Residue replacements in a minibinder designed against a Microbacterium SRPBCC domain-containing protein

The target was an SRPBCC domain-containing protein from an unclassified Microbacterium.

Target sequence: MADNVARADIDVEASPEKVWDIITTHASDVNFGAAVESDWTPGSPIVWRGEWNGKSFEDRGEIIEVERPRRLVLTHYSPMSGAEDTPENRHRLTYELSERDSGTHIEFTQDGNASESARAESEKNWRQHLAAVKEQAES

Starting binder sequence: MTREEVLEELRRMAKELGVSDKLYEEFARAVEQMFDEGGVKNDDEARRLLEKLRYILSRIFPAR

In silico complex, binder last:
């Protein structure tokens, strides 16, 4: 059965290199308060650390592909899911940046949503993420 | 946005994402506490709270 894939896209009036740096080097500015730690090297870990109601949470994943400034692929897992951390239980996240006349088009996907309703709700999260990237890049 | 509107949206998100009742109740208690303590002062803060809740909840569902 095909995974339910959440998809979002946005046009940003900034160069692909600037957008790339916001998504990677400055990722902590566009993840709603979560700190993002990675050296952005294929095979290396990525960690998202956040806080809710005085408690810390820590999600983790692996960097899979890095083709600056065009393509970034990584995985994500949250212990809060209650699922075991296995490759099958990780989400695959993909950013594709393509050049436009005056800016960048971002296409984003996340696989592994458990249902169509989860997929649709997850898309709202990724739309707000991409909107944050746009706001940061154009400010 | 009122406390009630924030809590209703939280319930809707949790249902759509398949978040357990126990975890939903933990988030709901935290939201109630934030409002009780005056930590949500205006509509912008309520919207930012919902954005953060959506971010956190959207990341906790299993691949399954």
């Amino acid at each position: 059965m095909a995974d339910n894939v959440a998809r979002a896209d946005i046009d940003v009036e900034a160069s692909p290199e600037k957008v790339w740096d916001i998504i990677t080097t400055h990722a902590s500015d566009v993840n709603f308060g979560a700190a993002v730690e990675s050296d952005w090297t294929p095979g290396s870990p990525i960690v998202w650390r956040g806080e809710w109601n005085g408690k810390s949470f820590e999600d983790r994943g692996e960097i899979i592909e890095v083709e600056r400034p065009r393509r970034l692929v990584l995985t994500h897992y949250s212990p809060m899911s209650g699922a075991e951390d296995t490759p099958e239980n990780r989400h695959r996240l993909t950013y594709e940046l393509s050049e436009r006349d005056s800016g960048t088009h971002i296409e984003f996907t996340q696989d592994g949503n458990a249902s169509e309703s989860a997929r649709a709700e997850s898309e709202k999260n990724w739309r707000q993420h991409l909107a944050a990237v746009k706001e940061q890049a154009e400010s | 946005m009122t406390r009630e509107e924030v809590l209703e949206e939280l319930r809707r998100m949790a249902k759509e994402l398949g978040v357990s009742d126990k975890l939903y109740e933990e988030f709901a208690r935290a939201v109630e506490q934030m409002f009780d303590e005056g930590g949500v002062k205006n509509d912008d803060e309520a919207r930012r709270l919902l954005e953060k809740l959506r971010y956190i909840l959207s990341r906790i569902f299993p691949a399954r």

All structures and changes in binding were computed predictions, and none was checked by experiment.

(1) The binder replacement p.Arg59Met, in helix 3, ranked higher than the starting design and was carried forward. Arg59 had formed a salt bridge with target Asp59, hydrogen-bonded to His76 and lain against Trp48. Methionine gave up the polar bonds and settled against target His76 and Trp126, suggesting that these aromatic surroundings suited a flexible nonpolar chain better than a charge.

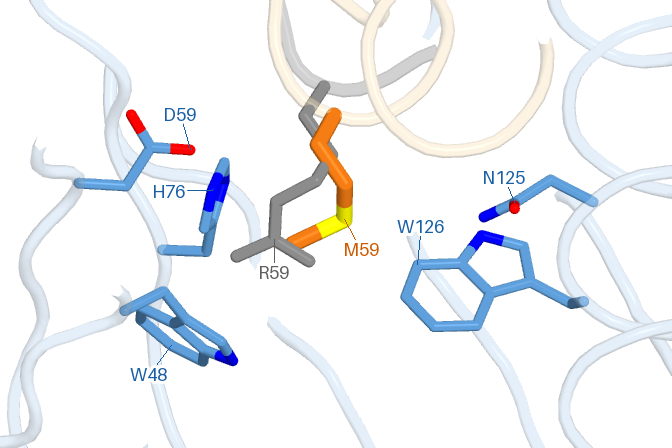
Binder p.Arg59Met near target Trp48, Asp59, His76 and Trp126, with the old side chain gray, the new one orange and target residues blue. In every panel, a dashed line is a polar contact in that particular model; the description keeps to bonds found in a majority of the models.

(2) Variant p.Leu17Asp/p.Glu26Gln/p.Phe27Pro ranked far lower than the best design so far and could not be placed reliably on the target. It removed the leucine lying against target Ala118 and Glu121, the salt bridge to Lys55 and the ring against Trp52. Aspartate may have been repelled by target Glu121, and proline may have disrupted binder helix 2.

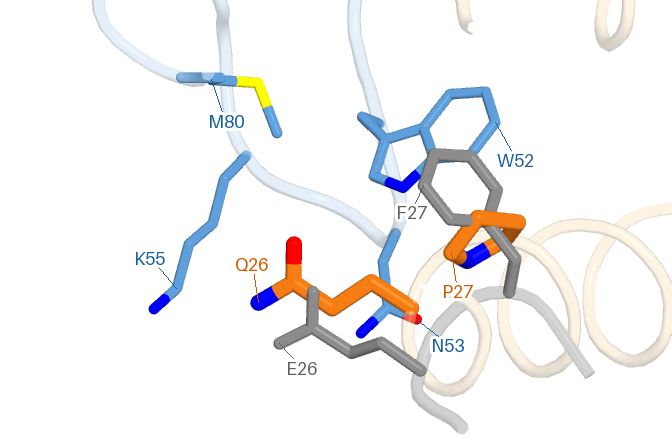
Binder p.Glu26Gln/p.Phe27Pro with target Trp52, Asn53, Lys55 and Met80.

(3) With p.Ile56Met, the ranking was essentially unchanged, and isoleucine was retained. Both side chains rested on target Trp52 and Phe57, so this helix 3 position appeared to accept either hydrophobic shape.

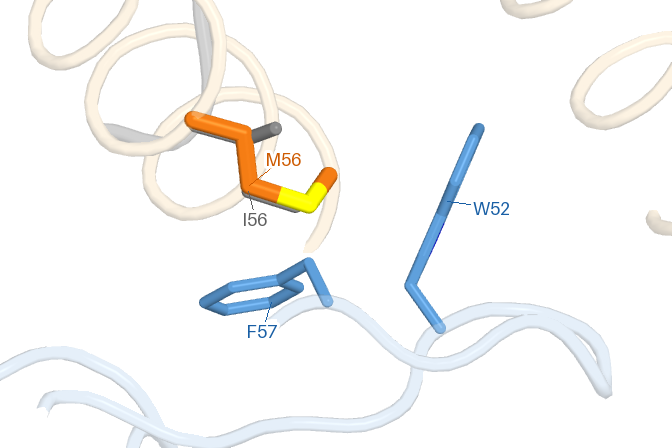
Binder p.Ile56Met with target Trp52 and Phe57.

(4) The combination p.Leu49Arg/p.Glu51Asn/p.Pro62Ser ranked much lower, with no dependable model of the complex. The original residues had contacted target Trp52, Phe32 and Gln128, and His91, respectively. A charge in place of the nonpolar Leu49 was one possible cause, but it was not tested alone.

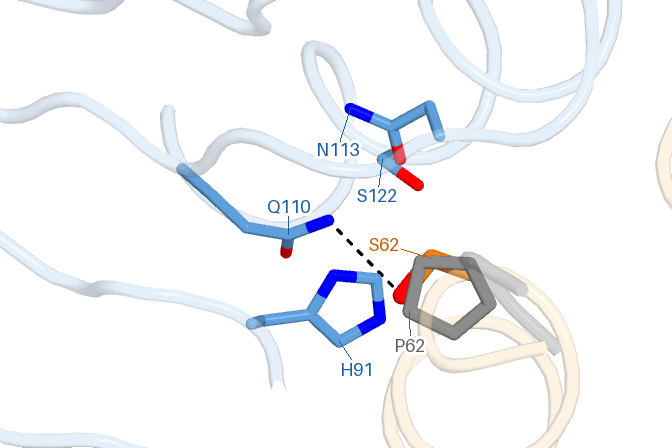
Binder p.Pro62Ser with target His91, Gln110, Asn113 and Ser122.

(5) Variant p.Glu16Asp/p.Phe61Gln/p.Arg64Gly ranked far higher and became the best design so far. In the C-terminal loop, Phe61 had only grazed target Ser81, whereas glutamine lay against His91 and hydrogen-bonded to Asn113 and Ser122. Gly64 exchanged the arginine's bonds to the backbone of target Glu88 and Arg90 for a backbone hydrogen bond with Gly112. In helix 1, Asp16 stayed against target Ser117 and kept the backbone bond to Ala118, although its charge lay near Glu121. Binder Met59 also reached target Trp48, and binder Ala63 met Asn89. A better fit of the tail to the polar target loops may have explained the gain, though no replacement could be credited individually.

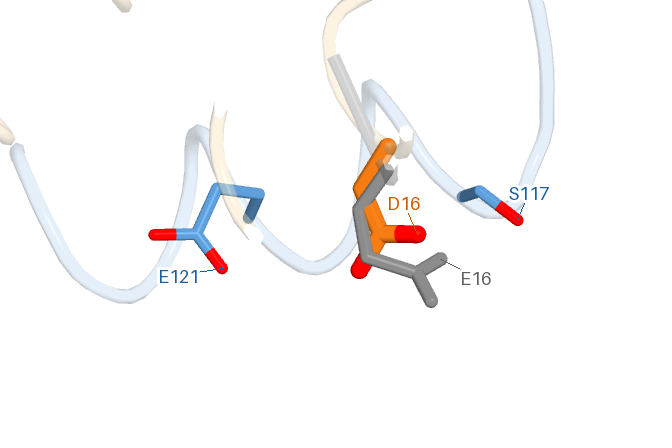
Binder p.Glu16Asp with target Ser117 and Glu121.

(6) For p.Arg12Tyr/p.Met13Arg/p.Leu53Tyr/p.Arg54Ser, the rank was far lower. Arg12 and Arg54 had both formed salt bridges with target Glu121, and Arg54 had also engaged Lys124, Asn125 and Gln128. Tyr12 found no stable partner, and Ser54 made only a backbone bond to target Asn125. Arg13 supplied a new bridge to target Glu121, apparently without compensating. Tyr53 stayed on target Trp52, but binder Met34 and Leu49 lost it.

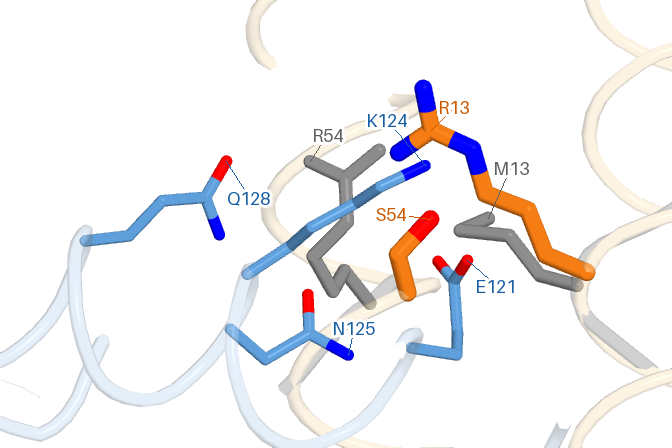
Binder p.Met13Arg/p.Arg54Ser with target Glu121, Lys124, Asn125 and Gln128.

(7) Variant p.Ala30Met/p.Ile56Gln/p.Pro62Asp ranked lower. Met30 kept the alanine's contacts with target Trp52 and Asn53, and Asp62, like proline, only brushed the target. Gln56 held target Trp52 but lost Phe57, while binder Met59 lost Trp48. Given the tolerance of methionine at position 56, a polar amide there may have suited the aromatic surface poorly.

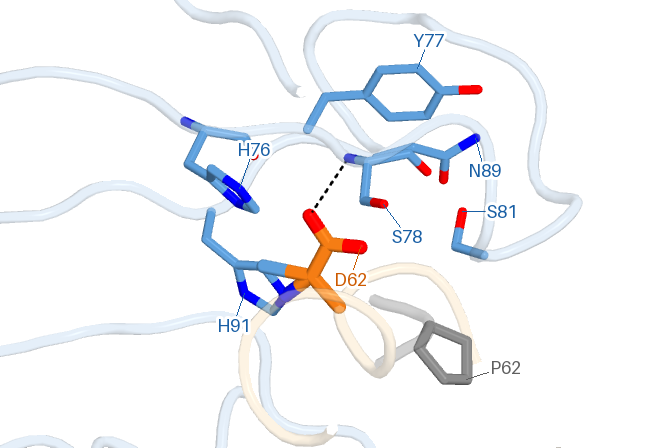
Binder p.Pro62Asp with target His76, Ser78, Ser81, Asn89 and His91.

(8) The set p.Leu17Phe/p.Glu26Phe/p.Gly39Glu/p.Ser58Asn ranked higher and was carried forward. Ser58 had touched only target Asn125; the longer asparagine kept that contact and hydrogen-bonded to Gln110 and Ser122. Phe17 lay on target Glu121 and Ser122, where leucine had met Ala118 and Glu121. Phe26 packed against target Lys55 in place of the salt bridge, and loop position 39 had no stable contact before or after. The new amide bonds and larger nonpolar surfaces plausibly outweighed several losses, including the bond from binder Gln61 to target Ser122 and the contact of binder Ile56 with Phe57.

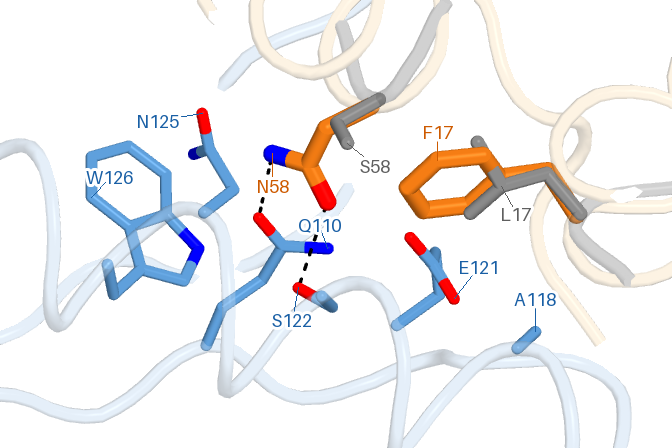
Binder p.Leu17Phe/p.Ser58Asn with target Gln110, Glu121, Ser122 and Asn125.

(9) Variant p.Met13Ser/p.Met34Gln/p.Glu51Arg/p.Ala63Ile ranked lower than the best design so far. Ser13 gained a hydrogen bond to target Glu121, and Ile63 reached His91 as well as Asn89. However, Gln34 only skimmed target Trp52, and Arg51 scarcely met Phe32 and Gln128, where their predecessors had packed. Binder Arg54 also lost target Lys124 and Asn125. Looser packing by helices 2 and 3 may have outweighed the additions.

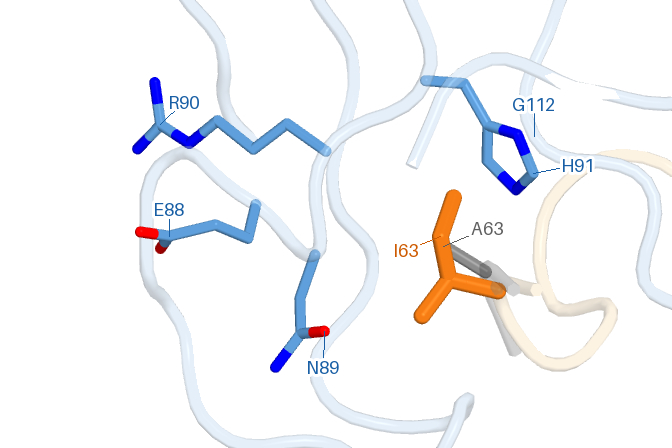
Binder p.Ala63Ile with target Glu88, Asn89, His91 and Gly112.

(10) Introducing p.Leu53Arg/p.Asn58His/p.Ile60Val/p.Pro62Phe gave a far lower rank and no trustworthy binding pose. The variant put a charge where leucine had met target Trp52, removed the amide bonded to Gln110 and Ser122, shortened the side chain against Ser78 and Met80, and enlarged a loop residue. Their separate effects could not be resolved.

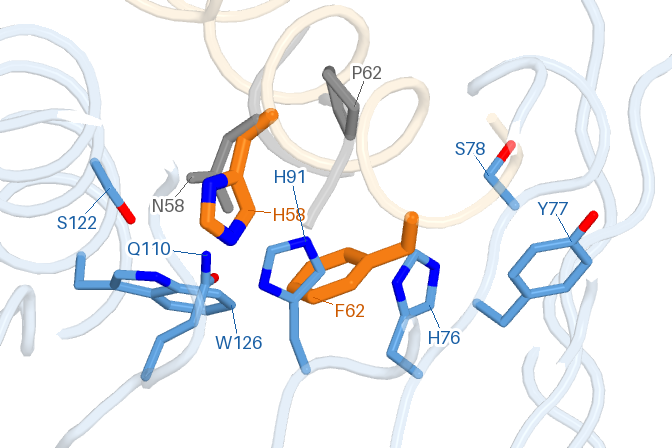
Binder p.Asn58His/p.Pro62Phe, laid onto the earlier design's pose, with target His76, His91, Gln110 and Ser122.

(11) Variant p.Gln33Val/p.Glu51Asp/p.Lys52Gln ranked lower. Val33 lost a marginal contact with target Asn53, and Asp51 retained Gln128 but not Phe32. Gln52 stayed on target Trp52 and hydrogen-bonded to it and to the Phe32 backbone, but lost the lysine's packing against Phe32. The new bonds may not have repaid the reduced coverage of that residue.

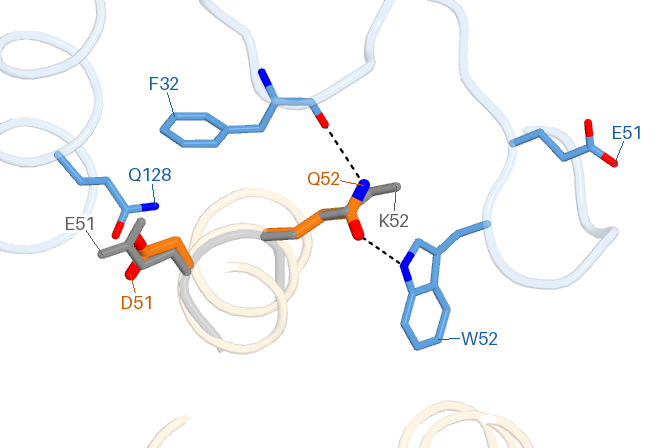
Binder p.Glu51Asp/p.Lys52Gln with target Phe32, Glu51, Trp52 and Gln128.

(12) With p.Arg12Gln/p.Phe17Tyr/p.Leu53Val/p.Gly64Tyr, the design ranked far lower. Gln12 lost the salt bridge to target Glu121. Tyr17 added contact with target Ala118 and a bond to the Ser122 backbone, while binder Asn58 traded Gln110 and its packing on Ser122 for a bond to Asn125. Val53 and Tyr64 kept the earlier contacts with target Trp52 and Gly112. The missing charge and the disturbance of binder Asn58 were both plausible causes.

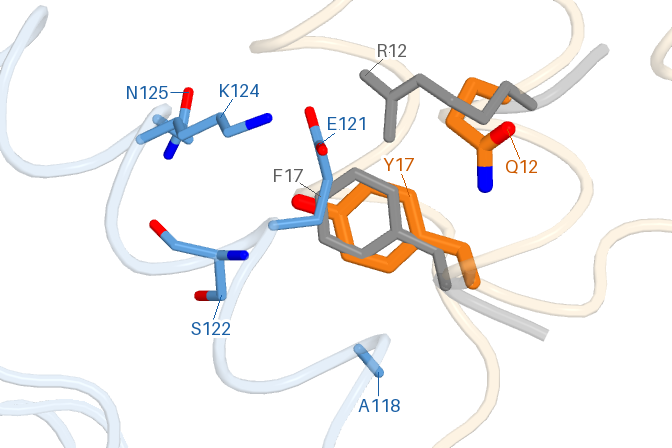
Binder p.Arg12Gln/p.Phe17Tyr with target Ala118, Glu121, Ser122 and Lys124.

(13) The single replacement p.Tyr55Met, in helix 3, ranked far lower. Methionine still contacted target Asn31 and Phe32, as tyrosine had, and added a backbone bond to Asn125. The contacts therefore did not explain the drop, although a broad, rigid ring may have filled the site better.

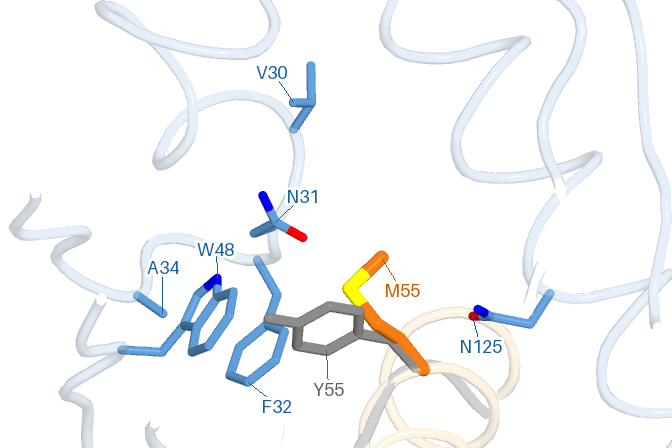
Binder p.Tyr55Met with target Asn31, Phe32, Trp48 and Asn125.

(14) Variant p.Ile60Leu also ranked far lower. Isoleucine, at the end of helix 3, had touched target Ser78 and Met80, whereas leucine reached only Met80. Because the two are isomers, the result suggested a requirement for shape beyond hydrophobicity.

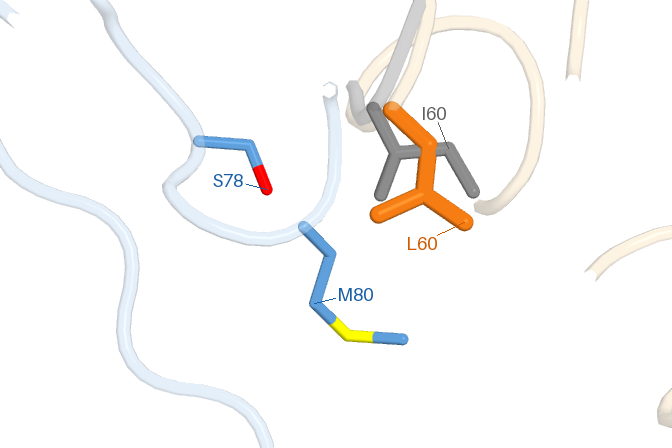
Binder p.Ile60Leu with target Ser78 and Met80.

(15) A much lower rank followed p.Met34Ala/p.Leu49Phe/p.Leu53Tyr. All three original residues had lain against target Trp52. Ala34 and Phe49 made no lasting contact, although Tyr53 remained on target Trp52 and hydrogen-bonded to it and to Asn53. Binder Arg12 also lost its bridge to target Glu121. Reshaping the hydrophobic cluster probably shifted the binder on the target.

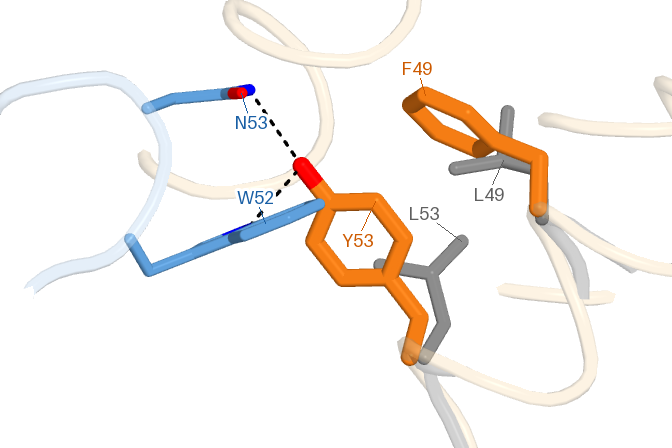
Binder p.Leu49Phe/p.Leu53Tyr with target Trp52 and Asn53, the old binder laid onto the new pose.

(16) Variant p.Glu51Phe ranked about level with the best design so far and was not adopted. Phenylalanine kept the packing and backbone bond with target Gln128 but lost Phe32, which binder Arg48 now touched. Binder Phe26 gained target Asn53, while binder Ala30, Met34 and Leu49 lost Trp52. The acid at position 51 thus seemed dispensable, and losing those tryptophan contacts did not necessarily lower the rank.

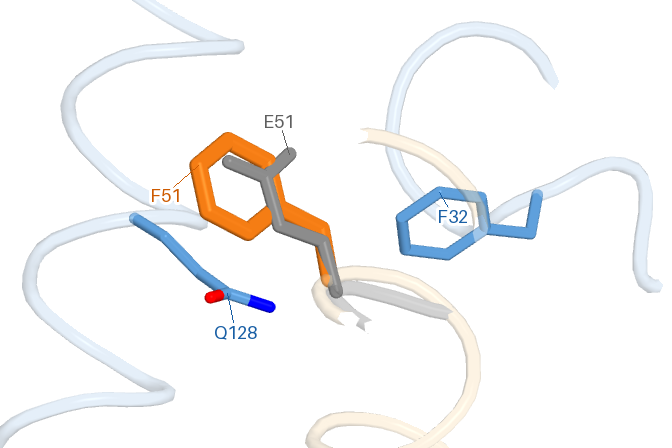
Binder p.Glu51Phe with target Phe32 and Gln128.

(17) Variant p.Met13Lys/p.Asp16Lys/p.Pro62Thr ranked far lower, and its placement on the target was uncertain. Met13 and Pro62 had made only glancing contacts, whereas Asp16 had engaged target Ser117 and Ala118. Lysines near target Glu121 might have seemed complementary, but they may have crowded the positive charge of binder Arg12, or the loop may have needed proline's rigidity.

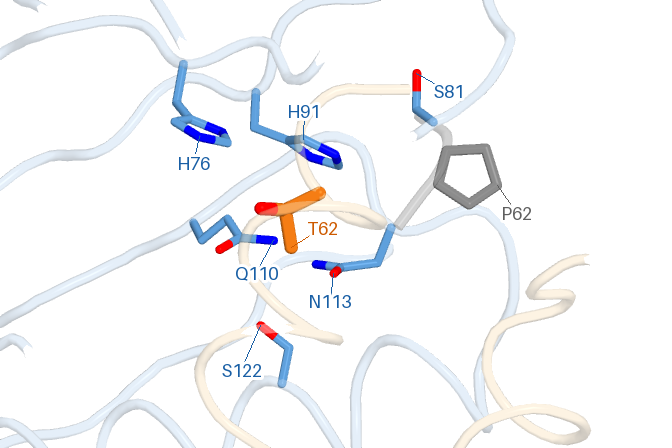
Binder p.Pro62Thr, laid onto the earlier design's pose, with target His76, Ser81, His91 and Asn113.

The best design overall was variant 8, which ranked far higher than the starting binder and had a confidently predicted interface. It carried p.Glu16Asp/p.Leu17Phe/p.Glu26Phe/p.Gly39Glu/p.Ser58Asn/p.Arg59Met/p.Phe61Gln/p.Arg64Gly.

Final binder sequence: MTREEVLEELRRMAKDFGVSDKLYEFFARAVEQMFDEGEVKNDDEARRLLEKLRYILNMIQPAG

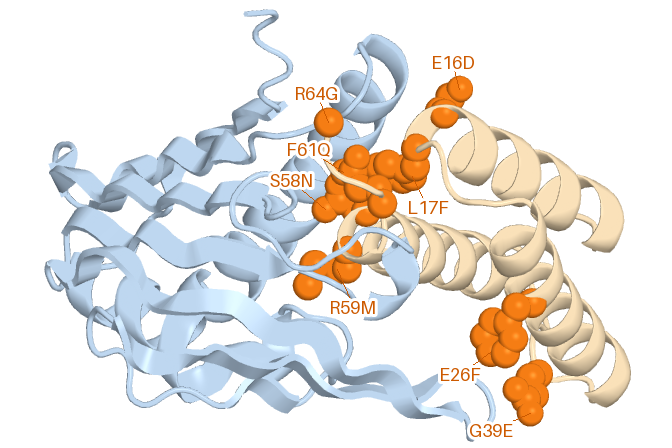
The final complex, with the target pale blue, the binder pale orange and side chains that differ from the start as orange spheres.

The predictions most clearly favored three binder residues in helix 3, each tested singly: Tyr55 against target Asn31 and Phe32, methionine rather than arginine at position 59 beside Trp48 and His76, and Ile60 against Ser78 and Met80. Binder positions 51 and 56 tolerated phenylalanine and methionine, respectively.

On the less direct evidence of combined replacements, the predictions favored a largely nonpolar binder surface around target Trp52, built from Phe27, Ala30, Met34, Leu49, Leu53 and Ile56. They also favored binder Arg12 and Arg54 opposite target Glu121, phenylalanines at positions 17 and 26, amides at 58 and 61 for target Gln110, Ser122 and Asn113, and a terminal glycine beside target Gly112. Every variant that replaced binder Arg12, Met13, Leu53 or Pro62 ranked lower, though always alongside other changes. The predictions argued against charges or proline in the cluster around target Trp52, against removing the arginines facing target Glu121, and against assuming that a similar side chain or an extra hydrogen bond would preserve the fit.